Designing a minibinder against a DUF4911 protein

The chemical problem at this site is to cover nonpolar and aromatic side chains while accommodating the charged and polar groups among them. The target is a DUF4911 domain-containing protein from Syntrophomonadaceae, possibly a single domain of it, and the binder has 92 residues. Structures and effects on binding are all estimated by modelling, and none has been tested experimentally.

Target sequence: MINITGEIYVKINPQNIDILTKFIEAYDNLGIVSTVDRSCGLVVIRGTVDTYPELMDILKNLPFEVEFQ

Starting binder: QNEKERFFNLLRLFLKRLRKAVESGEKVKASIIEALFELLDAFENDDEIRFKDKELVKAAYRLVEELAKENGDGLDTSDIKKIIKAMEEILQ

The predicted pose of the binder on its target:
Amino acid sequence: MINITGEIYVKINPQNIDILTKFIEAYDNLGIVSTVDRSCGLVVIRGTVDTYPELMDILKNLPFEVEFQ
Amino acid sequence: QNEKERFFNLLRLFLKRLRKAVESGEKVKASIIEALFELLDAFENDDEIRFKDKELVKAAYRLVEELAKENGDGLDTSDIKKIIKAMEEILQ
């Protein structure tokens, strides 16, 4: 398995999981959000090699704090 | 201030991807319309919104409205492309 799989782990306030999901999954081929631990706000965003840079740009500009793991 | 800059950057990224989807004939999910509306509603109520920001918000509401009309078999892209271009010019 290659190192660039498009998986990005983040911790956010749990109340923001739904809006994060809306932004990422708005487009069919950008990425998919999976909740790893809802109480801790730990989620993984799965994209592709092609979408990873765009996903990072989006995550860095969200209107709430995002802690990259 | 930094929050506004991040919002504008996010909107710019959104418009760039939306432009690609419209040009390729891809459908845009209703959930993105809802997300954009939530952000615009919060921003519209900001006491420090300038005139240029108000024009951007108006254009964004028009975009949401047009996307809702085009949620069927495909997009009538003319008006949507014009609105996207106007927003991108405001955002520079």

The binder initially meets the target through its first two helices and the loop between them. Each trial makes substitutions in the running best, which at first is the starting binder.

1. Arg6→Ser and Arg17→Met alter binder helix 1. Arg6 touches target Asn61 and hydrogen-bonds to the target's Leu62 backbone, while Arg17 lies against target Tyr27 and forms a salt bridge with target Glu54. Following these substitutions, the complex shows impaired predicted binding. No reliable pose emerges. Losing the arginines' polar contacts may matter, but the two effects cannot be separated.

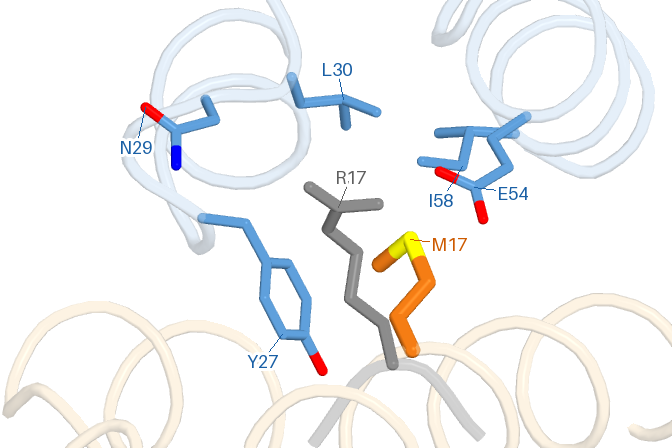
Arg17→Met near target Tyr27 and Glu54, with the old side chain gray, the new one orange and target residues blue. Throughout, dashed lines are the polar contacts of just the one model drawn; the discussion ignores those that don't recur across predictions.

2. Phe7→Tyr, Leu13→Glu, Phe14→Ala and Arg17→Trp all fall in helix 1. Phe7 has no steady contact, Leu13 rests on target Asp57 and Ile58, and Phe14 joins Arg17 at target Tyr27. In silico, affinity declines sharply relative to the running best. The pose is uncertain, though a carboxylate beside target Asp57 and the loss of the Phe14 ring are plausible liabilities.

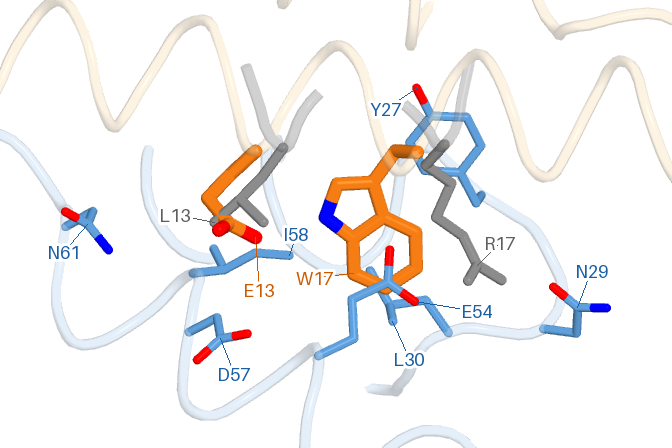
Arg17→Trp and Leu13→Glu, laid onto the earlier pose, near target Tyr27, Glu54, Asp57 and Ile58.

3. Asn9→Thr in helix 1 accompanies Ser31→Glu, Glu38→Trp and Leu39→Trp in helix 2. On the target, Asn9 hydrogen-bonds to Asn61, Ser31 grazes Ala26, Glu38 pairs with Lys22, and Leu39 touches Phe23. The predicted consequence for complex formation is a loss. Without a dependable pose, crowding by adjacent tryptophans is only one possible cause.

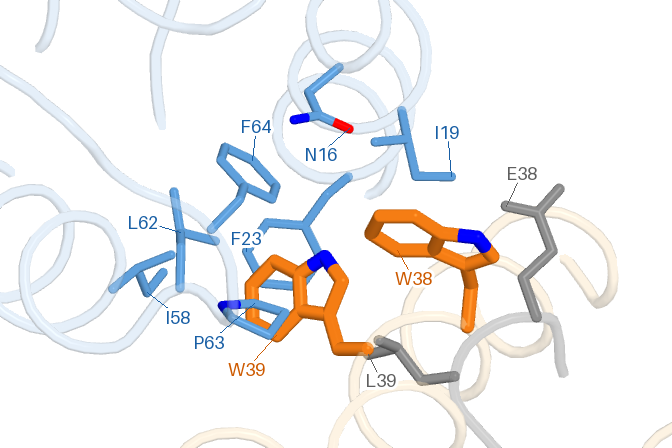
Glu38→Trp and Leu39→Trp near target Ile19, Phe23, Leu62 and Pro63.

4. Asn9→Leu and Leu39→Met replace the binder's partners for target Asn61 and Phe23, respectively. Applied to the running best, the pair is predicted to disfavor binding. The model cannot place this variant with confidence. Leucine lacks the hydrogen-bonding amide of asparagine, although the methionine may also contribute.

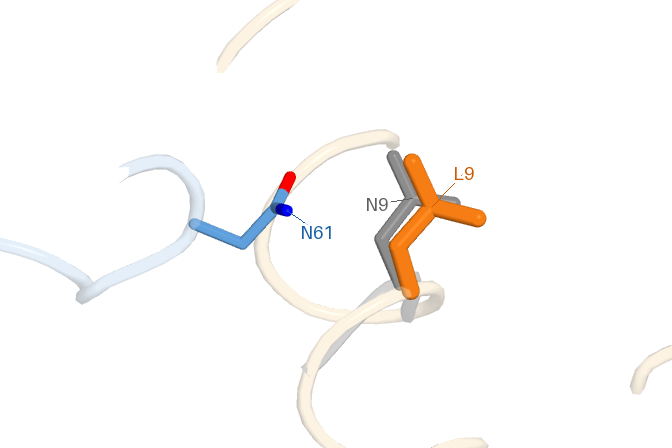
Asn9→Leu beside target Asn61.

5. Asn9→Ser, alone, shortens the side chain that touches and hydrogen-bonds to target Asn61. The variant is computed to be affinity-lowering, and its pose is unresolved. Since serine is also polar, the position probably needs the reach and geometry of the amide.

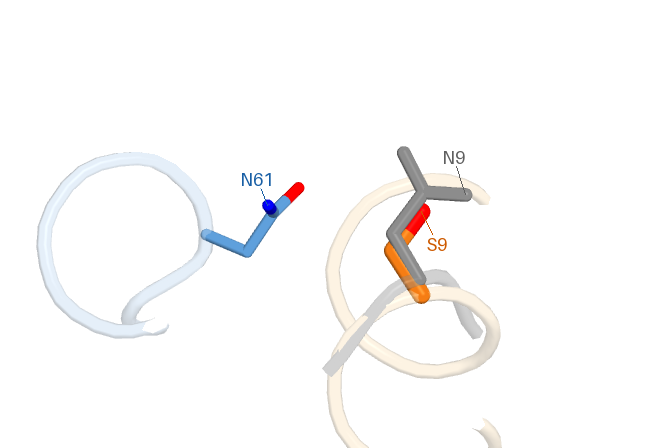
Asn9→Ser beside target Asn61.

6. Asn9→Asp, Arg17→Glu, Lys29→Val and Glu34→Gln each change a charge. Asn9 and Arg17 hold the contacts already described, loop residue Lys29 pairs with target Asp28, and Glu34 in helix 2 brushes target Lys22. Following these substitutions, the complex shows severely impaired predicted binding. No trustworthy pose is available, but each change makes the binder more negative except Glu34→Gln, and repulsion from target Glu54 and Asp57 seems plausible.

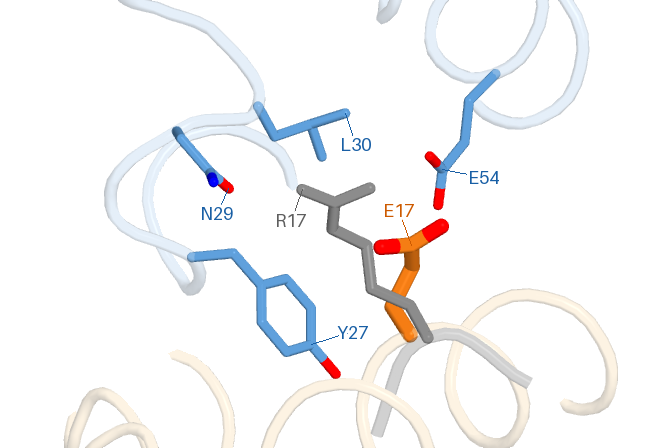
Arg17→Glu, laid onto the earlier pose, near target Tyr27 and Glu54.

7. Gly74→Arg in a loop and Met87→Leu in helix 4 replace residues with no steady target contact. In silico, affinity improves greatly, and this variant becomes the running best. Arg74 forms a salt bridge with target Asp28, while Leu87 stays off the interface. Binder Leu36 gains target Phe23, and binder Glu38 and Leu39 gain target Ile19, although Leu10 and Lys29 loosen their hold on target Ile58 and Asp28. The new ion pair may help seat helix 2, but neither substitution is tested alone.

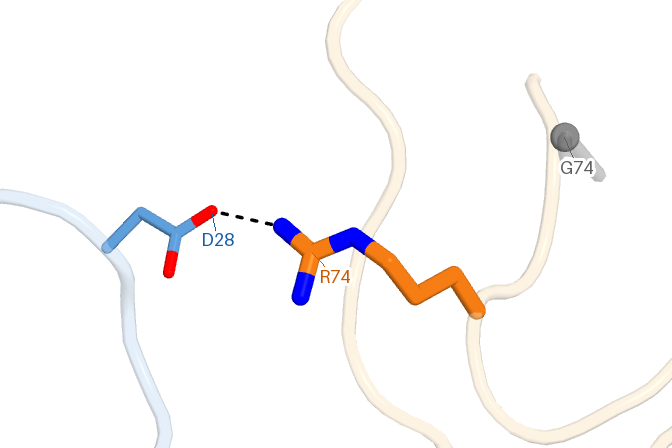
Gly74→Arg near target Asp28, with the old binder laid onto the new pose.

8. Phe43→Met removes a helix 2 ring that now lies against target Leu62 and Pro63. The predicted consequence for complex formation is a large loss. Met43 makes no steady contact. Binder Phe7 and Leu10 pick up target Pro63 and Asn61, but Arg6 loses its backbone hydrogen bond, and Ala35 and Leu36 leave target Lys22 and Phe23. The rigid ring apparently helps position both helices in a way that a flexible thioether cannot.

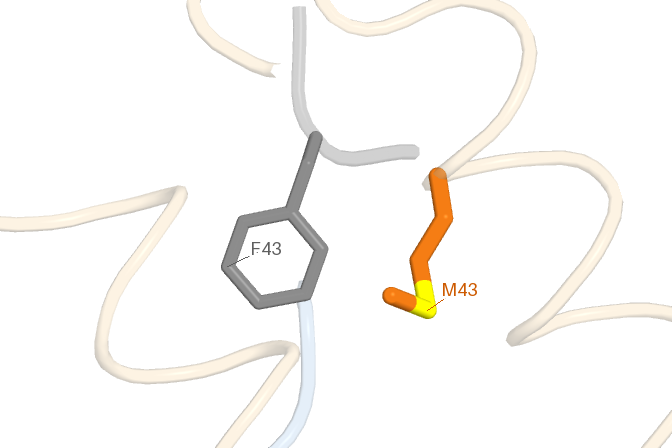
Phe43→Met, with the old binder laid onto the new pose and no target residue close enough to draw.

9. Arg17→Asn is paired with Glu34→Met. Arg17 now reaches target Tyr27, Glu54 and the Asp28 backbone, whereas Glu34 has no steady partner. Applied to the running best, the pair is expected to disfavor binding. Asn17 hydrogen-bonds to target Glu54 but misses Tyr27, and Met34 makes no lasting contact. Asparagine may be too short to cover the target's ring, though its effect is not isolated.

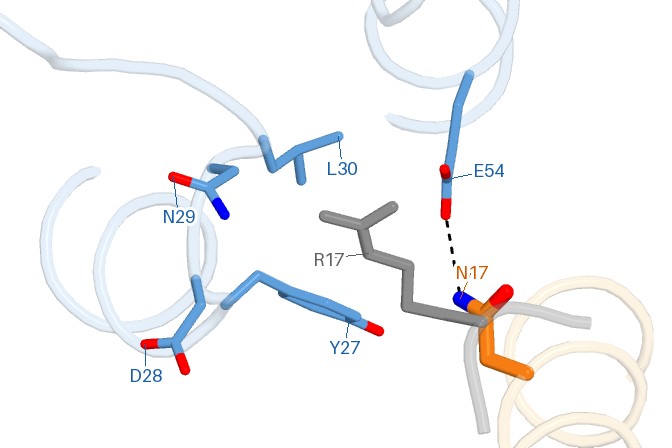
Arg17→Asn near target Tyr27, Asp28 and Glu54.

10. Phe14→Tyr adds a hydroxyl to the helix 1 ring that touches target Tyr27. The variant is predicted to be affinity-lowering. Tyr14 contacts both Phe23 and Tyr27 of the target, while binder Leu39 loses target Leu62. The hydroxyl may be costly to bury in these nonpolar surroundings, or may nudge helix 2 aside.

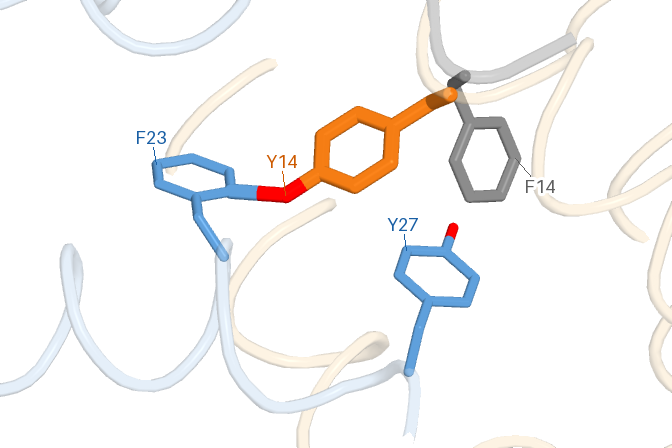
Phe14→Tyr near target Phe23 and Tyr27.

11. Leu10→Tyr, Phe14→Trp and Lys20→Leu in helix 1 come with Ile32→Ala in helix 2. On the target, Leu10 skims Phe23, Ile58 and Asn61, Phe14 meets Tyr27, and Ile32 covers Ala26 and Tyr27; Lys20 has no steady contact. Following these substitutions, modelled binding is greatly impaired. Both new rings reach target Phe23, but Ala32 keeps only Ala26, and binder Ala35, Leu39 and Ala42 lose target Phe23, Leu62 and Pro63, respectively. Extra bulk on helix 1 may be prying helix 2 away.

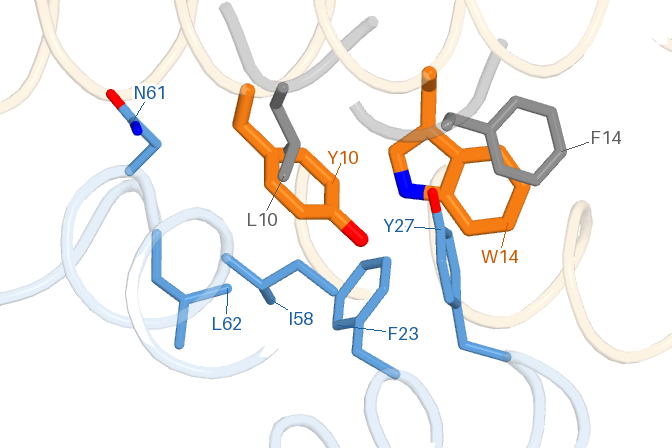
Leu10→Tyr and Phe14→Trp near target Phe23, Tyr27 and Ile58.

12. The substitutions are Lys29→Arg, Glu38→Asp, Leu39→Trp and Arg74→Phe. On the target, Lys29 grazes Ala26 and Asp28, Glu38 touches Ile19 and pairs with Lys22, Leu39 spans Ile19, Phe23, Leu62 and Pro63, and Arg74 pairs with Asp28. In silico, affinity declines relative to the running best. Both salt bridges vanish, and Trp39 retains only target Pro63. New contacts, including a backbone hydrogen bond from Arg29 to target Ala26, apparently fail to compensate.

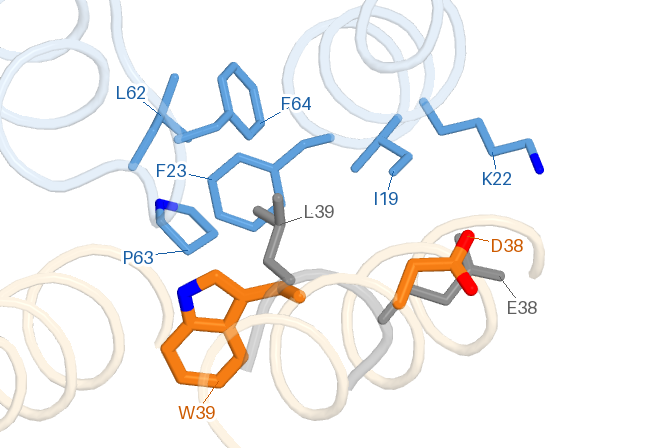
Leu39→Trp and Glu38→Asp near target Ile19, Lys22, Phe23 and Pro63.

13. Arg6→Lys and Asn9→Tyr replace the hydrogen-bonding partners of the target's Leu62 backbone and Asn61. They come with Glu34→Arg, off the interface, and Ala35→Phe, where alanine sits against target Lys22 and Phe23. The predicted consequence for complex formation is a large loss. Both hydrogen bonds disappear and the pose shifts, taking binder Phe14 and Ile32 off target Tyr27. Tyr9 spreads across target Asp57, Ile58 and Asn61, while Phe35 keeps only Lys22. The new rings may be too large for the original fit.

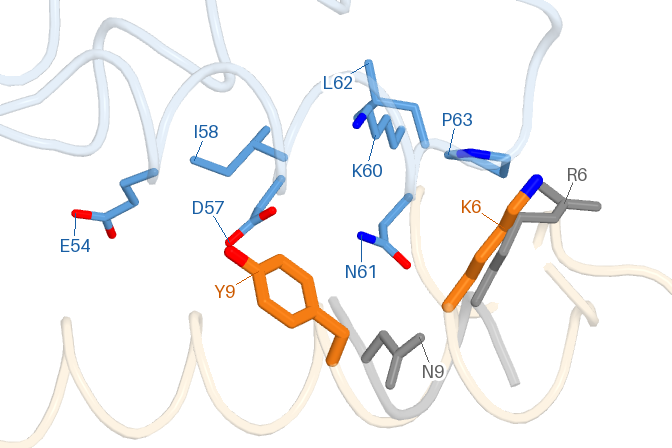
Arg6→Lys and Asn9→Tyr near target Asp57, Ile58, Asn61 and Leu62.

14. Arg17→Lys keeps the positive charge on the residue that contacts target Tyr27, Glu54 and the Asp28 backbone. Applied to the running best, it is predicted to be roughly binding-neutral, and it is not carried forward. Lys17 retains only target Tyr27, suggesting that the salt bridge and hydrogen bond contribute little here.

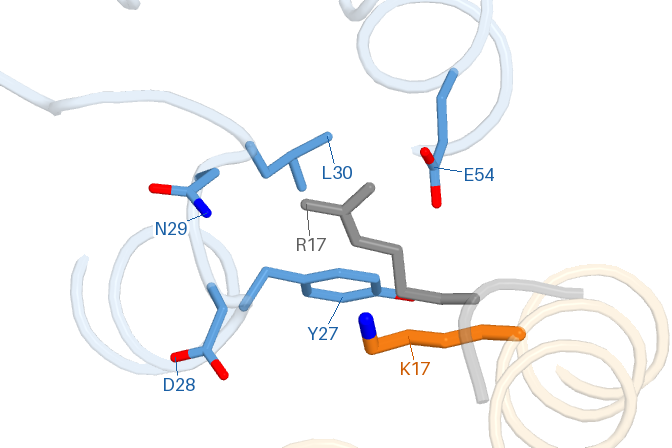
Arg17→Lys near target Tyr27, Asp28 and Glu54.

15. Leu13→Met and Phe43→Met replace the residues covering target Asp57 and Ile58, and target Leu62 and Pro63, respectively. The variant is computed to be strongly affinity-lowering. Met13 keeps the leucine's contacts, but Met43 again disengages, and binder Ile32, Ala35 and Leu36 each lose a partner. Phe43→Met alone does similar damage in trial 8, so it probably accounts for this result.

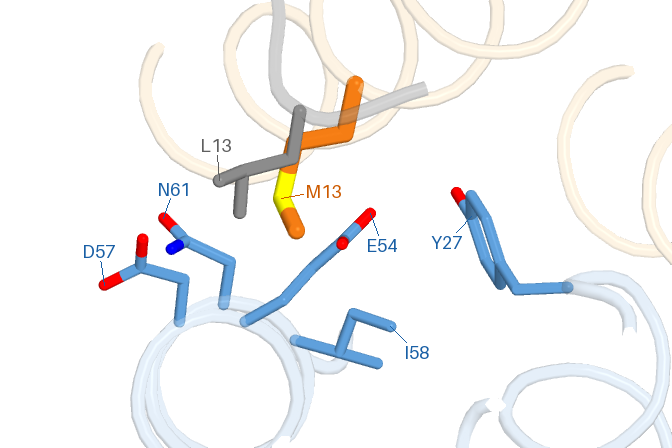
Leu13→Met near target Asp57 and Ile58.

16. Arg17→Tyr puts a neutral aromatic in place of the cation that lies along target Tyr27 and bonds to target Glu54 and Asp28. Following this substitution, the complex shows improved predicted binding, and the variant becomes the running best. Tyr17 rests against target Tyr27, and binder Phe14 moves from that ring to target Phe23. Together with the lysine and asparagine variants, this suggests that covering target Tyr27 matters more than pairing with Glu54. The methionine and tryptophan variants carry other substitutions, so they cannot test that idea.

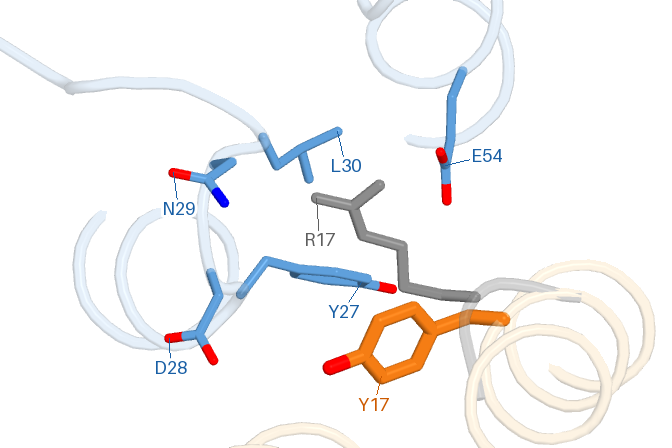
Arg17→Tyr near target Tyr27, Asp28 and Glu54.

17. Glu3→Gln in helix 1, Ile33→Leu in helix 2, Lys52→Ala in a loop and Glu65→Lys in helix 3 all replace residues without steady target contacts. In silico, affinity improves over the running best, and all four are kept. Gln3 just brushes target Pro63, the others remain off the interface, and binder Lys29 loses a hydrogen bond to the target's Ala26 backbone. The contacts do not explain the gain.

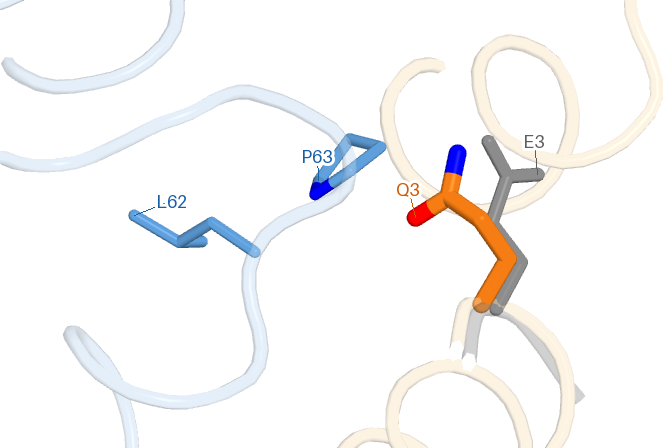
Glu3→Gln near target Leu62 and Pro63.

The design from trial 17 is the best overall, with a confidently modelled interface and much better predicted binding than the start. It carries Glu3→Gln, Arg17→Tyr, Ile33→Leu, Lys52→Ala, Glu65→Lys, Gly74→Arg and Met87→Leu.

Final binder: QNQKERFFNLLRLFLKYLRKAVESGEKVKASILEALFELLDAFENDDEIRFADKELVKAAYRLVKELAKENGDRLDTSDIKKIIKALEEILQ

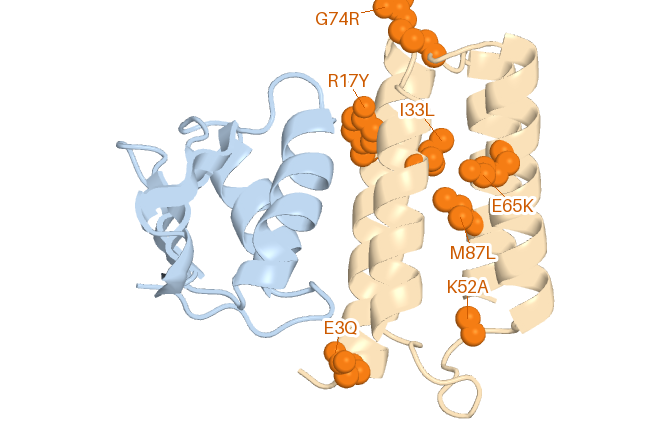
The final complex, with the target pale blue, the binder pale orange and the side chains that differ from the start as orange spheres.

The predictions favor a closely fitted nonpolar face. Binder Leu10, Phe14, Ile32, Ala35, Leu36 and Leu39 gather around target Phe23, with Leu13 on target Asp57 and Ile58. Tyrosine is the best residue tried at binder position 17, against target Tyr27, and phenylalanine is strongly preferred to methionine at position 43, against target Leu62 and Pro63.

Around this face, the predictions favor keeping binder Asn9 for target Asn61, Arg6 for the target's Leu62 backbone and Glu38 for target Lys22. Arg74 arrives with the largest gain, although its salt bridge to target Asp28 is not among the final contacts. The models argue against shortening Asn9 or adding a hydroxyl to Phe14. Less certainly, because the evidence comes from combined substitutions, they also disfavor large rings at binder positions 10, 35 and 39, and acidic side chains on helix 1 facing target Glu54 and Asp57.